# Designing a minibinder against a PrcB-like protein

Our target is the protease stability complex PrcB-like protein from Flavobacteriaceae.

Target sequence: MKAKIFTLLFISTIALFISCNNDDNSDIQSTEVNFTEIGKGALFGDGQEGISQSNLTITNTNDWKKLIAKMNSVNNVSNNFTETEINFNKFTIIAIFLEIKGGGWEIVTENVSENHNTISISTLETPFFTSVITQPFSIIKIPKTNKKIIVK

Starting binder: SLEKIVRELSRVYQKLKEEYPEQKDNIEIIALYLFVKIAVPEKGKLSEEEKEKALAQLESTLERAKNLPDPDEDLIKDIEELIEEIKNQ

A model of the two together, with the target as the first chain:
């Protein structure tokens, strides 16, 4: 398929959405969950941090400290985290890592919702001005849960 | 607003990658090109830092486009033209 066709699909779909204000709720009988974005950024050690594309659920301090140590193993990326001491009796951490990407991407957590069995986390990959090849991440704090985590 | 347009670009990008996984590299290159192209109509509003970052991103995107197994020459030309447009601001 030629690049012109994808360009037209991008432009036409964007124009249609701007004209219509659509609400894309996917979960029936779901409730919003309050979340705190602990950190958003990117790893830029060319994969030397040893963290694959993944969605991690962190439920204790030892695992949280191990994750931060891995993330900081090449470059310091946790300086901008809003919290580093987490009460895991009250909270669960969800850490989302994308694949290593060509420059210009970040991941944003837009919404967290729940139903009786599941926590659903809605994310969006967004472009921004950068040339650095990076591995985007988003780390959020939610109320402690044993529910299944689905990242959409 | 620019933020709203960029958010919708991101949604289309994710949907197209899902629907056409074999074209993911082209879809990503086009999305990056369009992001910069949408931002450029604000000519004279980009800071020198923003111009420098946009050019660096486009040069990287151009290199990726040229190194694909079946390069799209029209897309490469479009990226080259945008680079020159920004340089001439």
């Amino acid at each position: 398929m030629k690049a012109k066709i994808f360009t037209l699909l991008f432009i036409s779909t964007i124009a249609l959405f701007i004209s219509c204000n659509n609400d894309d709720n996917s979960d029936i009988q779901s409730t919003e969950v309050n979340f705190t974005e602990i950190g958003k950024g990117a790893l830029f050690g060319d994969g030397q941090e040893g963290i694959s594309q993944s969605n991690l659920t962190i439920t204790n301090t030892n695992d949280w400290k191990k994750l931060i140590a891995k993330m900081n193993s090449v470059n310091n990326v946790s300086n901008n985290f809003t919290e580093t001491e987490i009460n895991f009796n009250k909270f669960t951490i969800i850490a989302i890592f994308l694949e290593i990407k060509g420059g210009g991407w970040e991941i944003v957590t837009e919404n967290v919702s729940e139903n009786h069995n599941t926590i659903s986390i809605s994310t969006l990959e967004t472009p921004f001005f950068t040339s650095v090849i990076t591995q985007p991440f988003s780390i959020i704090k939610i109320p402690k849960t044993n529910k299944k985590i689905i990242v959409k | 607003s620019l933020e709203k347009i960029v958010r919708e670009l991101s949604r289309v990008y994710q949907k197209l990658k899902e629907e056409y996984p074999e074209q993911k590299d082209n879809i990503e290159i086009i999305a990056l090109y369009l992001f910069v192209k949408i931002a450029v109509p604000e000519k004279g509003k980009l800071s020198e830092e923003e111009k420098e970052k946009a050019l660096a991103q486009l040069e990287s995107t151009l290199e990726r486009a040229k190194n694909l197994p079946d390069p799209d020459e029209d897309l490469i030309k479009d990226i080259e033209e945008l680079i020159e447009e920004i340089k001439n601001q």

Every structure here, and every gain, loss or tie in binding, is a computational estimate rather than a measurement.

## The target's helix and aromatic side chains

We begin with L9M, in the binder's first helix, where leucine rests against the target's Phe10 and Ile14. The predicted verdict is destabilizing for binding. The variant has no reliable pose, so we can only infer that branched leucine fits better than flexible methionine.

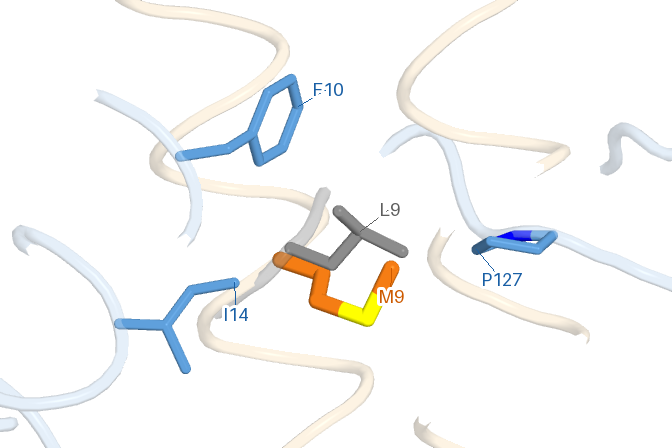
L9M near target Phe10, Ile14 and Pro127, with the old side chain gray, the new one orange and target residues blue. Dashes in these pictures mark polar contacts in a single prediction; a bond that most other predictions lack is treated as absent in the text.

Next is F35K, in the second helix, replacing a ring that lies against the target's Pro127, Phe128 and Phe129. This likely disfavors complex formation, and strongly. No dependable pose emerges; a charged lysine is presumably a poor partner for that nonpolar patch.

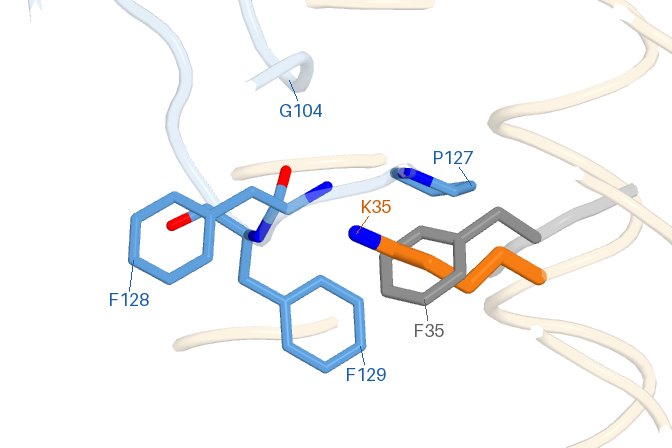
F35K with target Pro127, Phe128 and Phe129.

L16A shortens a first-helix leucine touching the target's Phe6, Leu9 and Phe10. The variant shows essentially unchanged predicted binding. Alanine reaches only Phe10, and some nearby contacts fade, while binder Val12 picks up target Phe17. Bulk here seems dispensable, and we keep the parent, our best design so far.

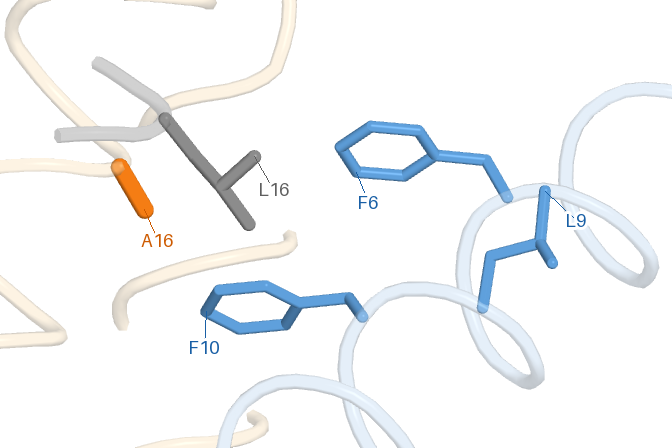
L16A beside target Phe6, Leu9 and Phe10.

Now we pair E28R with F35L. Binder Glu28 leans on and hydrogen-bonds to target Trp105, while Phe35 covers the patch we just met. Modelled binding deteriorates sharply, leaving no trustworthy pose. Arginine might repel target Lys101, or leucine might cover too little; we cannot separate the two.

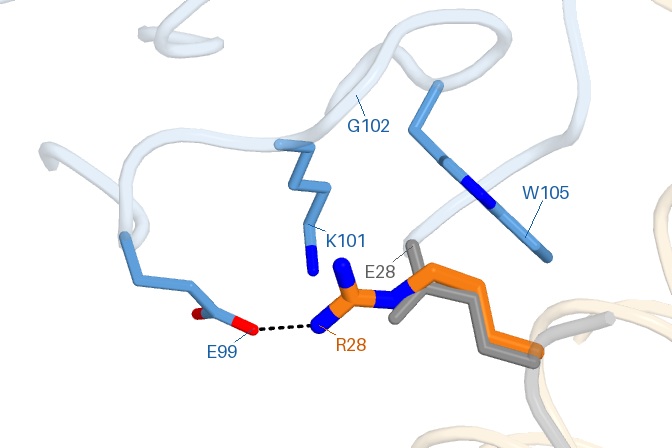
E28R near target Glu99, Lys101 and Trp105.

L16F puts a ring in place of the leucine against target Phe6, Leu9 and Phe10. The computed effect on binding is neutral. Phenylalanine keeps all three partners, so this position apparently accepts nonpolar side chains both small and large. The parent stays.

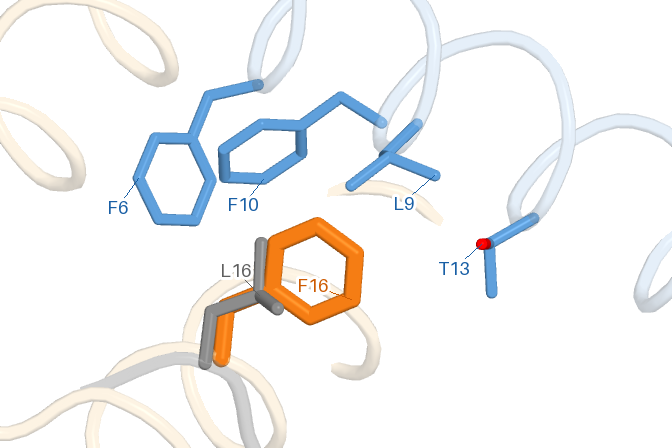
L16F among target Phe6, Leu9 and Phe10.

V36A trims a second-helix valine that touches target Phe129. This likely favors complex formation, and it becomes the parent. Alanine still meets Phe129, and target backbone hydrogen bonds appear: binder Gln14 to Thr123, and binder Gln57 to Gly103 and Phe128. Perhaps the smaller side chain lets the surfaces settle together.

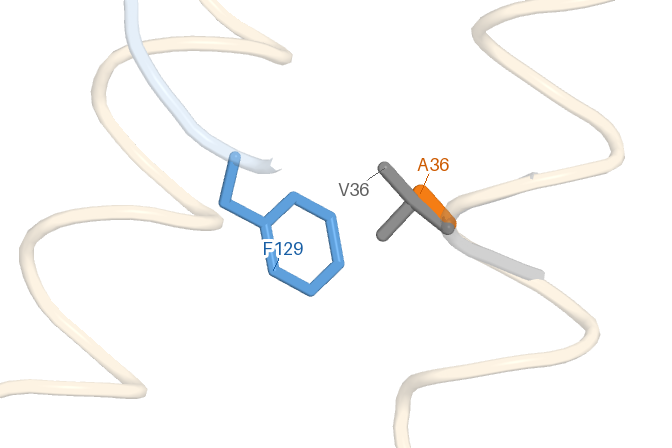
V36A against target Phe129.

E28D shortens the binder glutamate, which in this parent forms a salt bridge with target Lys101 as well as bonding to Trp105. The variant shows comparable predicted binding. Aspartate only grazes those partners, but binder Ala31 and Leu32 gain contacts with target Trp105 and Gly104, respectively, which may compensate. We keep glutamate.

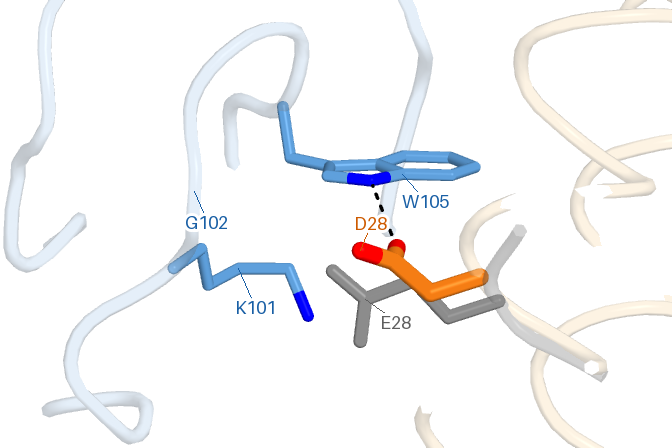
E28D near target Lys101 and Trp105.

## Along the target's strands and loops

Consider A31R with Q57E. Binder Ala31 touches target Phe10; Gln57, in the third helix, bonds to the backbone of target Gly103 and Phe128 and rests on Phe129 and Thr130. Predicted binding falls steeply, with no credible pose. Crowding by arginine and the loss of glutamine's hydrogen-bond donor are both plausible causes.

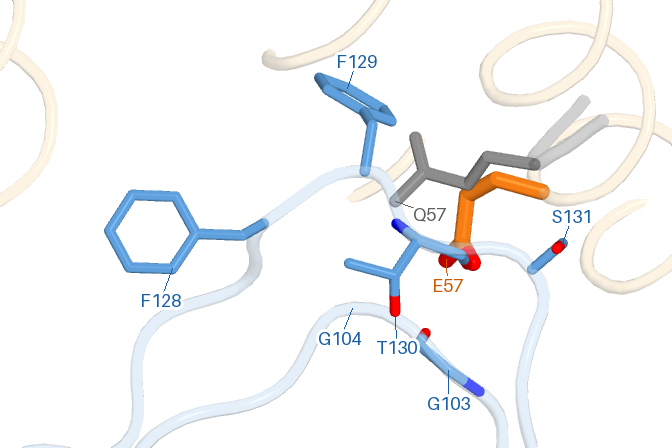
Q57E near target Gly103, Phe128, Phe129 and Thr130.

S10Y enlarges a first-helix serine that touches target Leu124 and bonds to the backbone of Glu125. The computed verdict is strongly destabilizing for binding. The pose is uncertain, but so close to a strand there is probably no room for tyrosine.

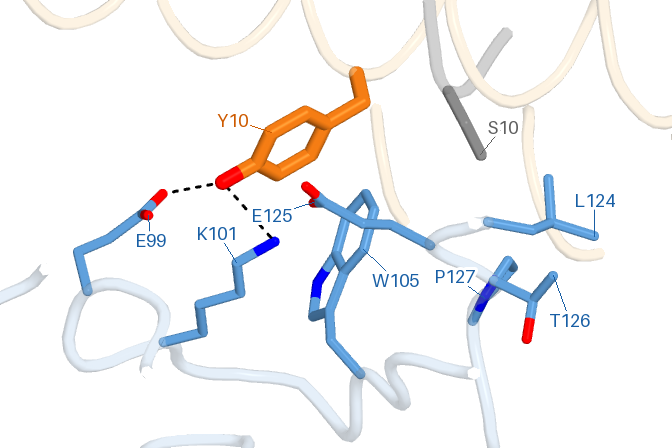
S10Y beside target Leu124 and Glu125.

Now take R11L with L34Y. Binder Arg11 forms a salt bridge with target Glu110, and Leu34 touches target Phe10. Together they likely favor complex formation, and both enter the parent. Leu11 now meets target Leu124, and Tyr34 reaches target Thr7 and Ile11. Binder Lys17 also pairs with target Glu99, while binder Glu28 trades its salt bridge for a bond to the target's Gly102 backbone. Better nonpolar coverage may explain the gain, though neither substitution can claim it alone.

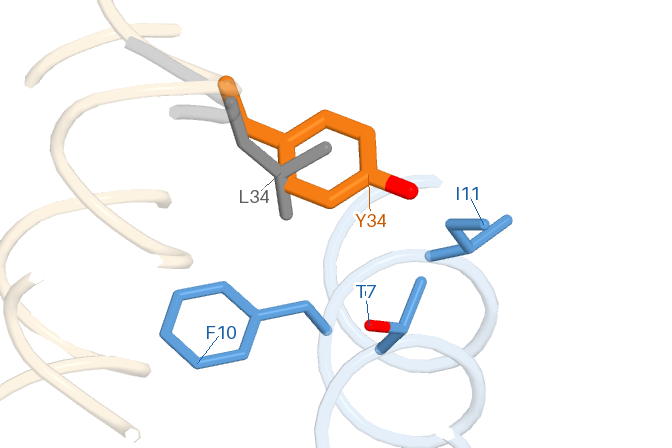
L34Y with target Thr7, Phe10 and Ile11.

S10Q comes with Q57Y, changing the binder residues that bond to the backbone of target Glu125 and Phe128, respectively. This variant shows greatly reduced predicted binding and no convincing pose. Either larger side chain could disrupt a close backbone contact.

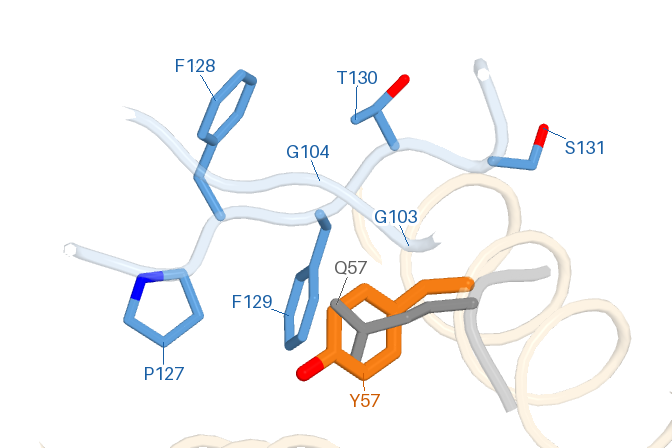
Q57Y near target Phe128, Phe129 and Thr130.

## The flanks of the interface

Y34I replaces the binder tyrosine lying against target Thr7 and Ile11. Modelled binding deteriorates. Isoleucine touches Phe10 instead, and binder Gln14 loses its bond to target Thr123. The ring's longer reach seems useful, although this comparison with isoleucine cannot divide the credit for the earlier pair.

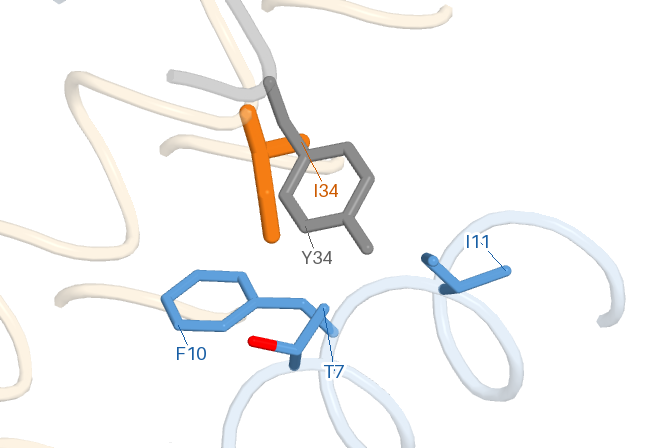
Y34I with target Thr7, Phe10 and Ile11.

Next we combine A39D and D72E. Ala39, in the binder's second helix, touches target Phe129; Asp72, in a binder loop, touches target Ala3. The prediction is strongly destabilizing for binding. Glu72 keeps its contact, but Asp39 scarcely reaches Phe129, and binder Phe35 loses target Phe128 and Phe129. Charge beside that aromatic patch is the likelier culprit, though it is not tested alone.

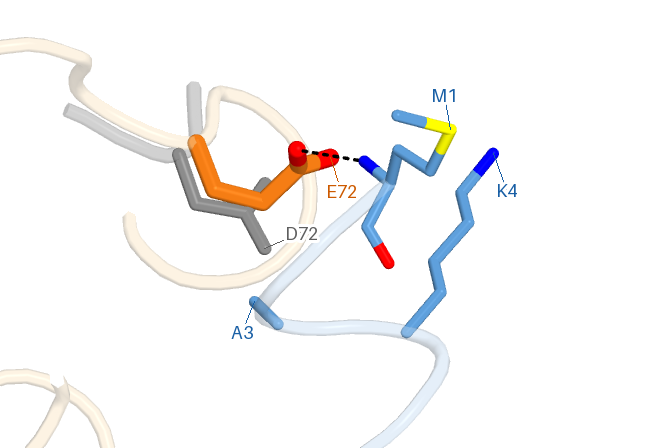
D72E near target Met1, Ala3 and Lys4.

Here is Q57E by itself. The parent's glutamine bonds to the backbone of target Phe128 and lies against Phe129 and Thr130. The substitution likely disfavors complex formation, by a wide margin, and yields no reliable pose. Glutamate has much the same shape, but it is charged and cannot donate a hydrogen bond to a backbone carbonyl. That may be why it suffices for a large loss even without A31R.

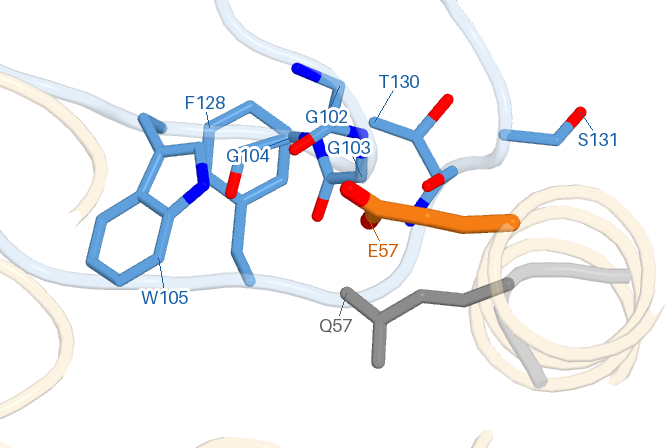
Q57E laid onto the earlier design's pose, near target Gly103, Phe128 and Thr130.

E8D shortens a first-helix glutamate resting on target Phe17. The variant shows far weaker predicted binding. Yet aspartate still touches Phe17, so the contacts offer no explanation. Its poorer fit to a helix is one possibility.

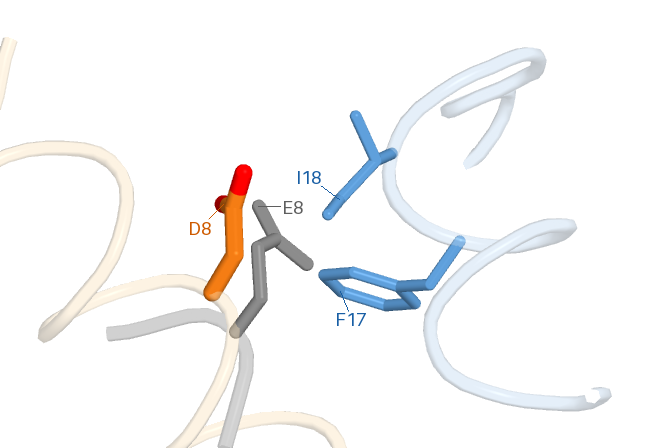
E8D beside target Phe17 and Ile18.

E8Y offers target Phe17 a ring in place of that same glutamate. Computed binding deteriorates severely. Tyrosine keeps Phe17, adds target Ile18 and hydrogen-bonds to target Asn22, while binder Asn26 and Glu28 lose their contacts with target Ala3 and Gly102, respectively. More local contact does not guarantee a better design. Glutamate's combination of length and charge may matter, since each replacement gives up one of them.

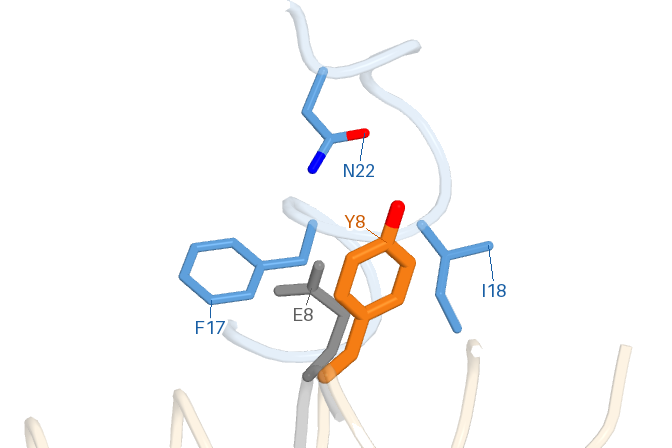
E8Y with target Phe17, Ile18 and Asn22.

E18K reverses the charge of a first-helix residue with no consistent target contact. The predicted verdict is stabilizing for binding, and we carry it forward. Lysine has no steady partner either, but binder Lys17 now packs against target Glu99 and binder Ala31 regains target Trp105, while binder Tyr34 loses target Thr7. The effect looks indirect, perhaps electrostatic, and the contacts do not settle it.

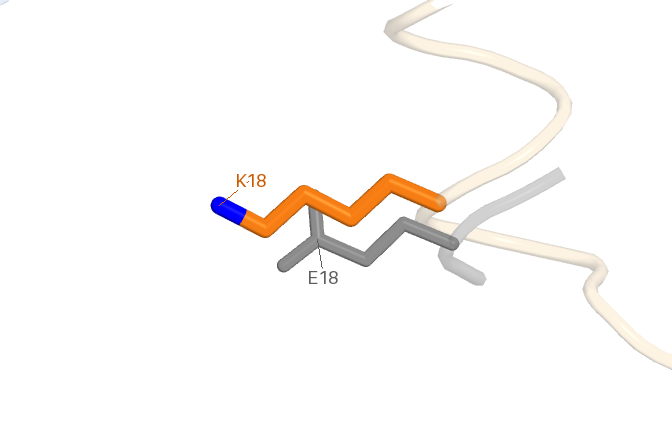
E18K, with no target residue close enough to be drawn.

## What this target wants

The best design carries R11L, E18K, L34Y and V36A. It is predicted to bind far better than the starting binder, with a confidently modelled interface.

Final binder: SLEKIVRELSLVYQKLKKEYPEQKDNIEIIALYYFAKIAVPEKGKLSEEEKEKALAQLESTLERAKNLPDPDEDLIKDIEELIEEIKNQ

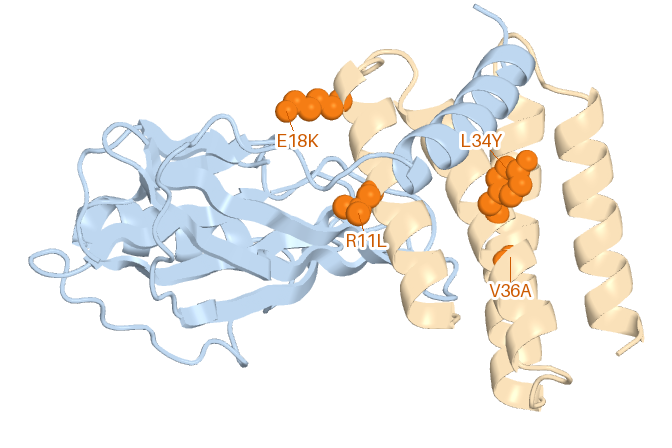
The final complex, with the target pale blue, the binder pale orange and side chains that differ from the start as orange spheres.

The predictions favor nonpolar coverage of two target surfaces. Along the target's helix, that means binder Leu9 against Phe10 and binder Tyr34 against Phe10 and Ile11, while position 16 accepts alanine, leucine or phenylalanine. Around target Pro127, Phe128 and Phe129, it means the binder's Phe35 ring, supported by small alanines at 36 and 39.

They also favor precise contacts with the target's backbone: a small serine at binder position 10 for Glu125, and a neutral glutamine at 57 for Phe128. Binder Tyr13 and Gln14 contribute to the modelled interface too, but remain untested. Near target Lys101 and Trp105, binder position 28 accepts either acid. Leucine at 11 is supported only in company with Tyr34, and glutamate at 8 and lysine at 18 are preferred for reasons that remain unclear.

What the predictions warn against is charge on the target's aromatic patch, bulk at binder position 10, and giving up Gln57 or Glu8, even for a close chemical relative.